Swapping residues in an antibody Fv against acyl carrier protein

The target was acyl carrier protein: MPPPSPGPATAAATHRKEPDVTGDLTRILTDDLKLPADRLTDDASLDDAGFDSLAVVELSVLLTDRYGIDISDSDIWDAATLGQLDLLIITRRSGR

The starting Fv, numbered sequentially along each chain, was: VH: EVKLQESGGGLVQPGGSLKLSCATSGFTFSSYPMYWVRQTPEKRLEWVAYISPAGGYPYYPDTVKGRFTISRDNAKNTLYLQMSRLKSEDTAMYYCARGLKRGGLGYWGQGTTVTVSS VL: DIVLTQSPSSLSASLGDTITITCHASQNIYYFLSWYQQKPGNIPKLLIYKASNLHTGVPSRFSGSGSGTGFTLTISSLQPEDIATYYCQQDLRNPGTFGGGTKLEIK

All structures and outcomes here came from computation, and none was measured in an experiment.

Trial 1. The swap VH P53R was predicted to stabilize the complex. The proline, in CDR-H2, had rested against the target's Asp47. Arginine kept that contact, reached the target's Ser45, and formed both a salt bridge and a backbone hydrogen bond with Asp47. The pose shifted and VH Tyr50 lost its hydrogen bond to the same aspartate, but the new charge pairing apparently outweighed that loss. This became the working design.

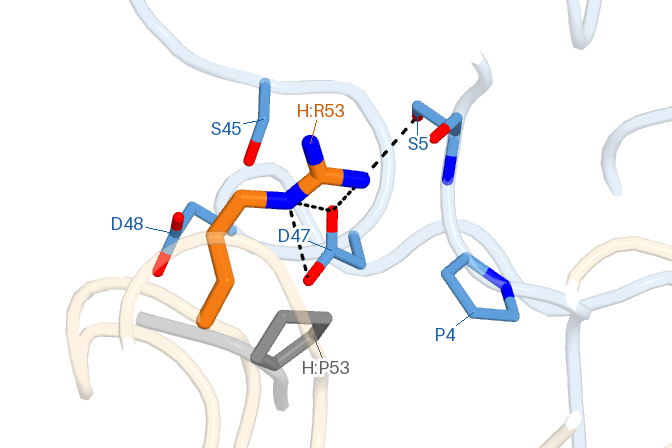
VH P53R near target Ser45, Asp47 and Asp48, with the old side chain gray, the new one orange and target residues blue. Only one of the repeated predictions is pictured each time, with dashes for its possible hydrogen bonds; only those that persist from model to model count as bonds in the text.

Trial 2. Combining VH Y50N with VL F32A gave a far poorer predicted binder, and both swaps were dropped. The CDR-H2 tyrosine had only grazed target Asp47, and asparagine found no lasting contact. In CDR-L1, phenylalanine had covered target Ser53 and Val57, whereas alanine hardly reached Ser53. The pose also moved. Lost aromatic packing was a plausible cause, though neither swap was tested alone.

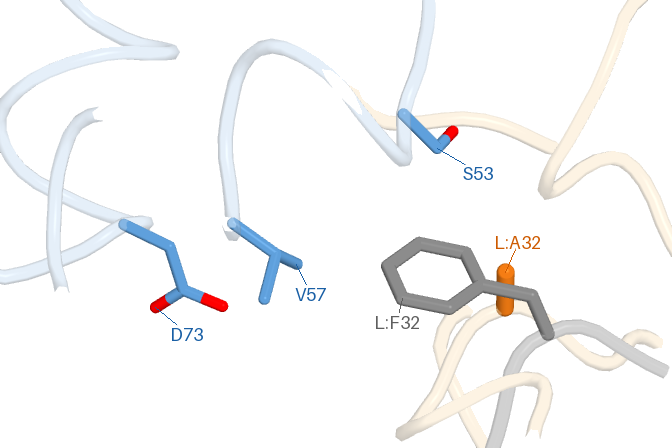
VL F32A beside target Ser53, Val57 and Asp73.

Trial 3. With VH G56L and VL Y30E, predicted affinity fell sharply, so the working design stood. In CDR-H2, leucine leaned on target Asp48, and the backbone hydrogen bond at that position switched from Asp48 to target Arg39. In CDR-L1, glutamate gave up most of tyrosine's contact with target Val57, a nonpolar partner ill suited to a charge. The pose shifted, and backbone hydrogen bonds from VH Gly55 to target Asp48 and from VL Leu92 to target Ser53 disappeared.

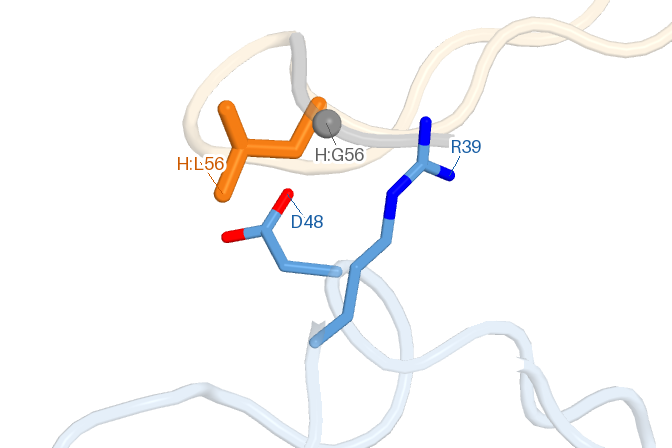
VH G56L with target Arg39 and Asp48.

Trial 4. VH Y35W and VH S52R together were predicted to be strongly deleterious and were discarded. Tyr35 in CDR-H1 had made no steady contact, while Ser52 in CDR-H2 had nestled against target Asp47 and Asp48, hydrogen bonding to the latter. The variant could not be placed reliably on the target, leaving no new contacts to interpret. Arginine might have been too large despite its suitable charge, but the tryptophan could also have been responsible.

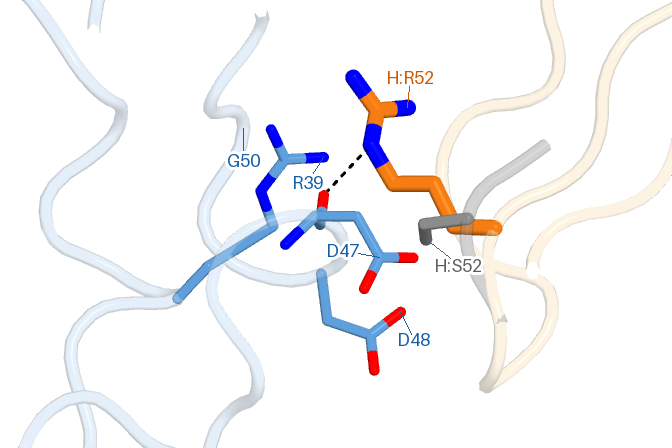
VH S52R near target Arg39, Asp47, Asp48 and Gly50.

Trial 5. The VL swaps F32Y, H55F and N94R ranked higher as a set, and all entered the working design. In a shifted pose, VL Tyr32 preserved the ring's packing on target Ser53 and Val57 and added a hydrogen bond to target Asp73. In CDR-L3, asparagine had merely brushed target Asp52. The longer arginine lay against it and hydrogen bonded to the backbone of target Gly50 and Phe51. Position 55 in CDR-L2 had no stable contact either way, so the new hydrogen bonds were the likelier source of the gain.

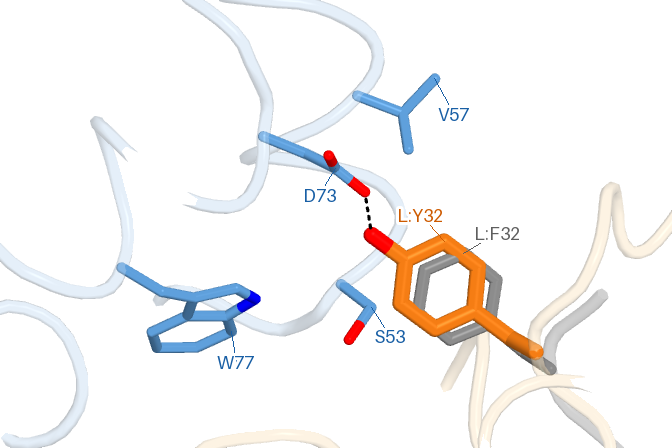
VL F32Y among target Ser53, Val57, Asp73 and Trp77.

Trial 6. VL L92V was predicted to be neutral, and leucine stayed. Both residues at this CDR-L3 position packed against target Ser53 and Leu54 and bonded to them backbone to backbone. Neighboring VL Asp91 lost its backbone hydrogen bond to Ser53, with little apparent cost. A smaller hydrophobic side chain seemed sufficient where the main chain did much of the work.

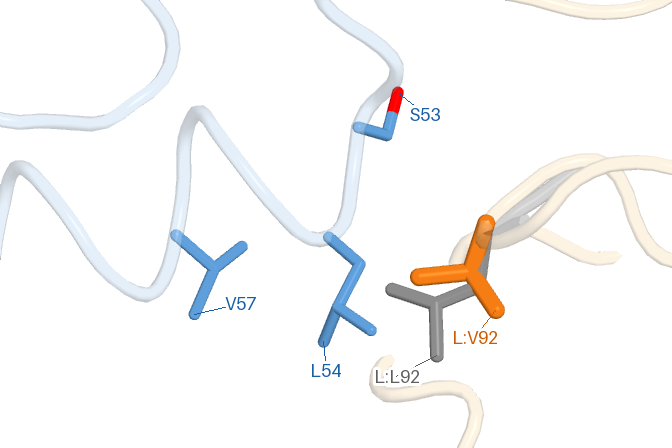
VL L92V next to target Ser53, Leu54 and Val57.

Trial 7. After VH R53K, predicted affinity was essentially unchanged, and the working design kept arginine. Lysine no longer touched target Ser45, but it reproduced the packing, backbone hydrogen bond and salt bridge with target Asp47. This suggested that a positive charge reaching the aspartate mattered more than the particular shape of arginine.

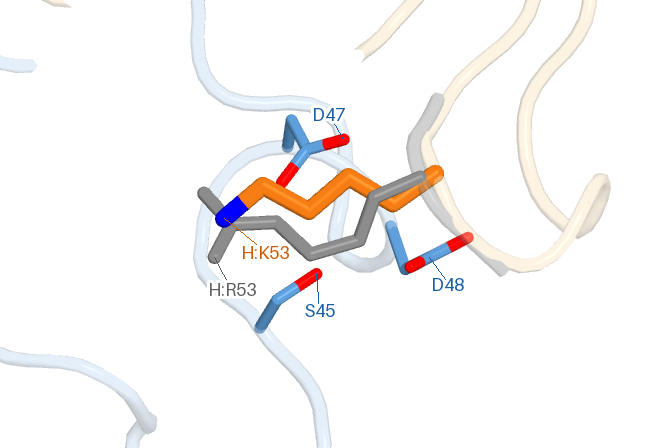
VH R53K alongside target Ser45, Asp47 and Asp48.

Trial 8. The pair VH P33N and VL Y32S was predicted to destabilize the complex greatly and was set aside. In CDR-H1, asparagine turned a faint contact with target Asp47 into packing and a hydrogen bond, but VH Arg53 lost its own packing and backbone bond there. Serine in VL gave up the contacts with target Val57 and Asp73 and scarcely met target Ser53. As in trial 2, removing this ring accompanied a large drop, though again with another swap present.

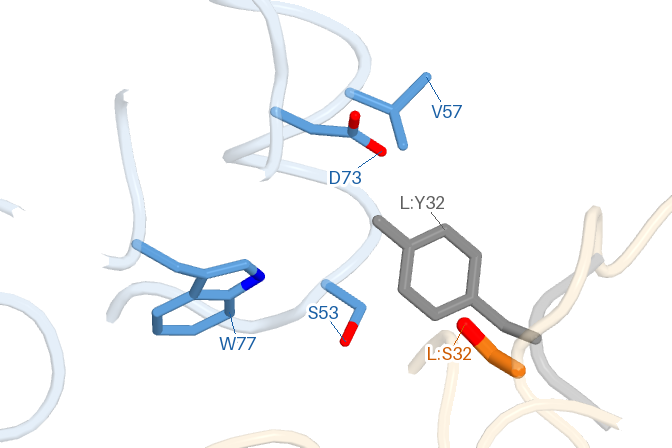
VL Y32S with target Ser53, Val57, Asp73 and Trp77.

Trial 9. VH R102E and VH G104A, both in CDR-H3, were predicted to be beneficial and were carried forward. Arginine had paired with target Asp78 in the starting design, but by now it only skimmed that residue and target Ser74. Glutamate instead settled against target Trp77, whose broad ring offers a surface for side-chain carbons. Position 104 made no persistent contact before or after. The new packing may have helped, or alanine may have steadied the loop.

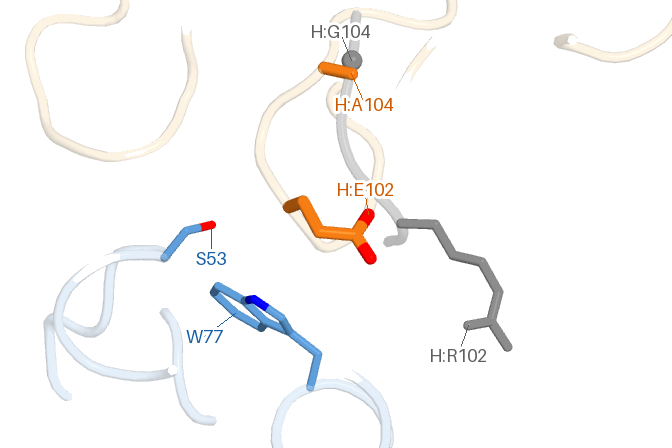
VH R102E and G104A near target Ser53 and Trp77, with the old binder laid onto the new pose.

Trial 10. A variant carrying VH Y50F, S52V and R53H ranked far lower and was not kept. No trustworthy pose emerged, so only the old CDR-H2 contacts offered clues. VH Tyr50 had contributed little contact, but VH Ser52 had hydrogen bonded to target Asp48, and VH Arg53 to target Ser45 and Asp47. Valine lacks serine's hydroxyl, and a mostly uncharged histidine would probably have replaced arginine's salt bridge poorly.

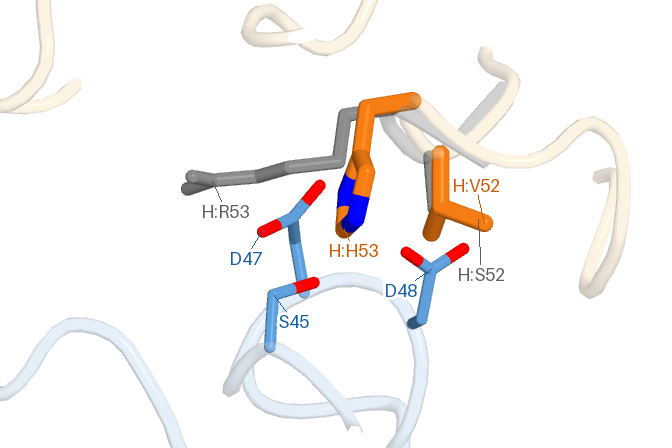
VH R53H and S52V laid onto the earlier design's pose, beside target Ser45, Asp47 and Asp48.

Trial 11. VH A54I, VL Y30S and VL D91L made a much poorer predicted binder, leaving the working design as it was. VH Ala54 and VL Asp91 had formed backbone hydrogen bonds to target Asp48 and Ser53, respectively, and VL Tyr30 had rested on target Val57. The variant's placement was too uncertain to explain the result. Crowding in CDR-H2, the missing ring in CDR-L1 and a disturbed CDR-L3 were all possibilities.

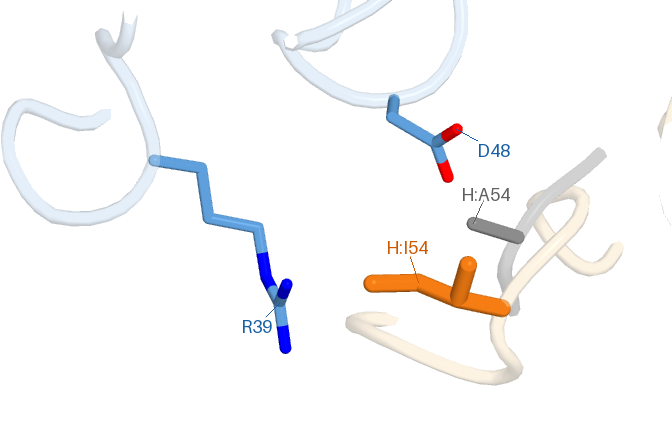
VH A54I laid onto the earlier design's pose, near target Arg39 and Asp48.

Trial 12. VH G56Y ranked about level with the working design, which retained glycine. The glycine backbone had hydrogen bonded to target Arg39 and Asp48, and tyrosine replaced those bonds with packing against the same residues. The exchange appeared roughly even. Since a large side chain was tolerated here, bulk at this position alone was unlikely to explain trial 3.

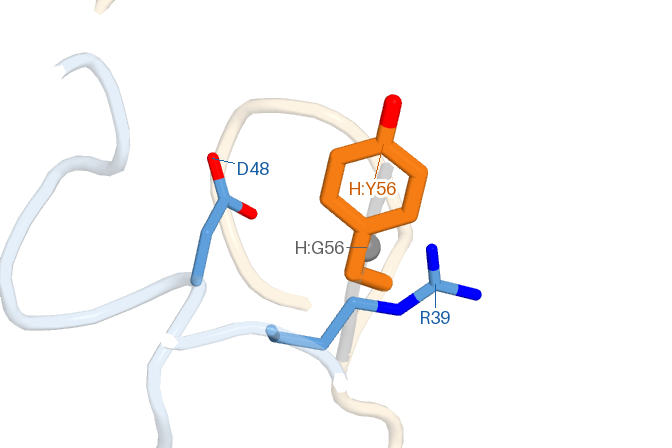
VH G56Y beside target Arg39 and Asp48.

Trial 13. With VH Y57K, predicted affinity fell, and the swap was dropped. This CDR-H2 tyrosine had spread across target Pro36, Asp48 and Gly50. Lysine kept only Asp48 among those partners and gained a salt bridge to target Asp38, while VH Gly56 lost its backbone bond to target Arg39. Even on this acidic surface, an added charge pair seemed worth less than the ring's broad fit.

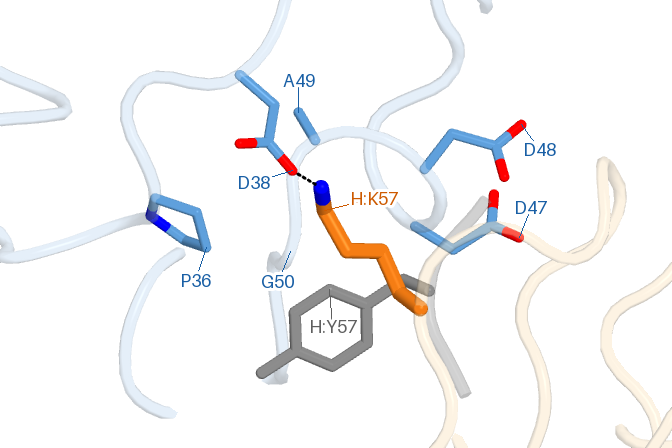
VH Y57K among target Pro36, Asp38, Asp48 and Gly50.

Trial 14. Together, VL Y30I, R93Y and R94S were predicted to be deleterious, and none was adopted. Isoleucine still met target Val57, and the new tyrosine still met target Leu54. Serine, however, lost arginine's hydrogen bonds to the backbone of target Gly50 and Phe51 and most of its contact with target Asp52. VL Tyr31 gained packing on target Asp73, while VL Leu92 lost its backbone bond to target Ser53. Shortening VL Arg94 was the most evident suspect, though it was not isolated.

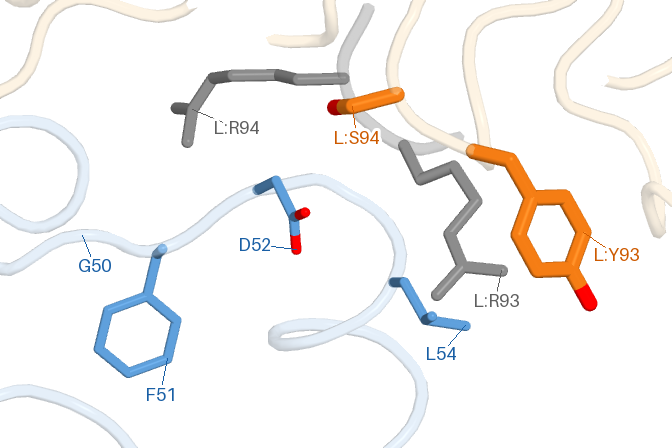
VL R94S and R93Y with target Gly50, Phe51, Asp52 and Leu54.

Trial 15. VH P33K, G55Q and Y57S were predicted to destabilize the complex, so the working design held. Lysine made fuller contact with target Asp47 than proline had. Serine traded tyrosine's wide packing for a hydrogen bond to target Arg39, and both VH Gln55 and VH Gly56 lacked the earlier backbone bonds to target Asp48. New backbone bonds, from VH Arg53 to target Asp48 and from VH Glu102 to target Ser53, apparently did not compensate.

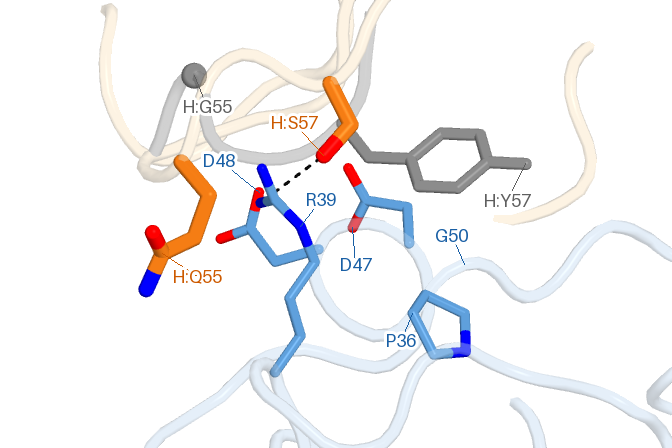
VH Y57S and G55Q near target Pro36, Arg39, Asp48 and Gly50.

Trial 16. The swaps VH S52G, G55N and Y57I lowered predicted affinity steeply and were rejected. Positions 52 and 55 both lost their hydrogen bonds to target Asp48 and kept only glancing contacts. Isoleucine lay against target Arg39 and Asp48 but left Pro36 and Gly50 uncovered. VH Arg53 also lost its packing on target Ser45, and VH Ala54 and Gly56 lost backbone bonds to target Asp48 and Arg39, respectively. The spreading losses suggested that CDR-H2 worked as a unit.

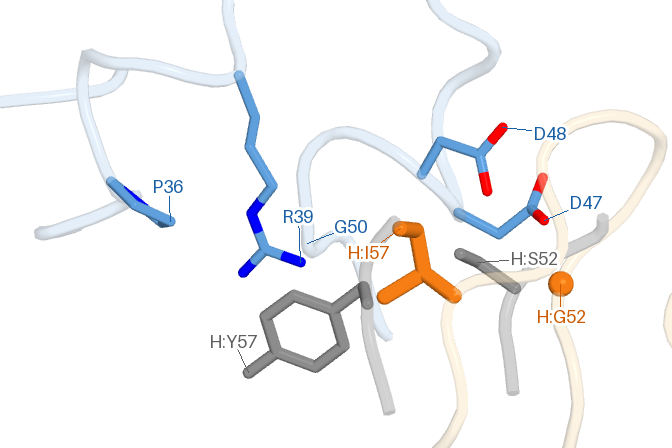
VH Y57I and S52G beside target Pro36, Arg39, Asp47, Asp48 and Gly50.

Trial 17. VH K101E, VH E102L and VL L92K ranked far lower together and were not carried forward. VH Lys101 in CDR-H3 had lain against target Trp77 and formed a salt bridge with target Asp78. Glutamate lost both contacts, plausibly through charge repulsion, while leucine next door kept the contact with Trp77. In VL, lysine held on to target Leu54 but lost the packing and backbone bond at target Ser53. Either chain's losses could have contributed.

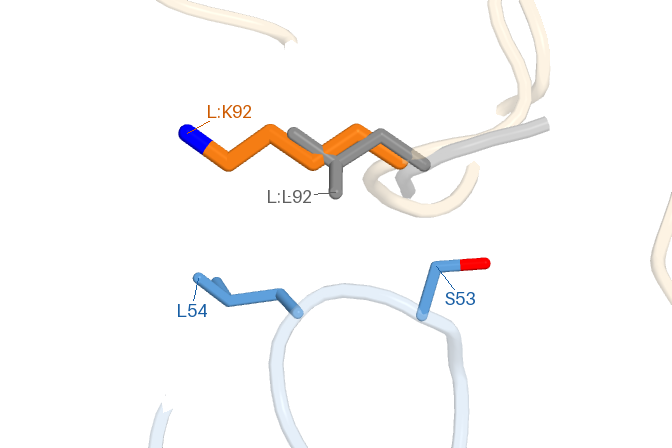
VL L92K next to target Ser53 and Leu54.

The best design overall came from trial 9 and ranked far higher than the start. It carried VH P53R, R102E and G104A with VL F32Y, H55F and N94R: VH: EVKLQESGGGLVQPGGSLKLSCATSGFTFSSYPMYWVRQTPEKRLEWVAYISRAGGYPYYPDTVKGRFTISRDNAKNTLYLQMSRLKSEDTAMYYCARGLKEGALGYWGQGTTVTVSS VL: DIVLTQSPSSLSASLGDTITITCHASQNIYYYLSWYQQKPGNIPKLLIYKASNLFTGVPSRFSGSGSGTGFTLTISSLQPEDIATYYCQQDLRRPGTFGGGTKLEIK

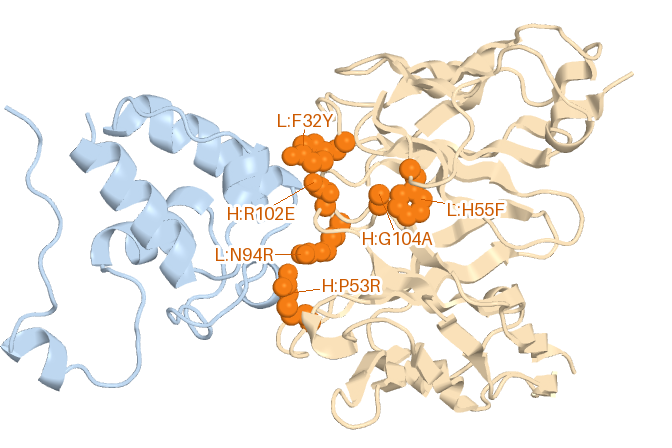
The whole final complex, with the target pale blue, the binder pale orange and side chains that differ from the start as orange spheres.

Against the target's Asp47 and Asp48, the predictions favored a CDR-H2 loop rich in hydrogen bonds. That meant a small serine at VH 52, arginine or lysine at VH 53, and backbone contacts from VH Ala54, Gly55 and Gly56, although the last also tolerated tyrosine. At VH 57, they preferred a tyrosine ring spanning target Pro36, Asp48 and Gly50. In CDR-H3, the favored combination put lysine at VH 101 beside target Trp77 and Asp78, glutamate at VH 102 against Trp77, and alanine at VH 104.

On the VL side, the predictions favored tyrosines at 30, 31 and 32, which between them covered target Val57 and hydrogen bonded to target Asp73. Leucine or valine at VL 92 suited target Ser53 and Leu54, with VL Asp91 and Arg93 adding contacts on either side. A long arginine at VL 94 reached the backbone of target Gly50 and Phe51.

The changes to avoid, judged mostly from combined swaps, were removing the rings at VL 32 and VH 57, replacing VH Ser52 or Gly55, shortening VL Arg94, reversing the charge of VH Lys101 and putting a charge at VL 92. Although the site was acidic, the predictions favored added positive charge only where it found a partner and left the surrounding packing and backbone bonds intact.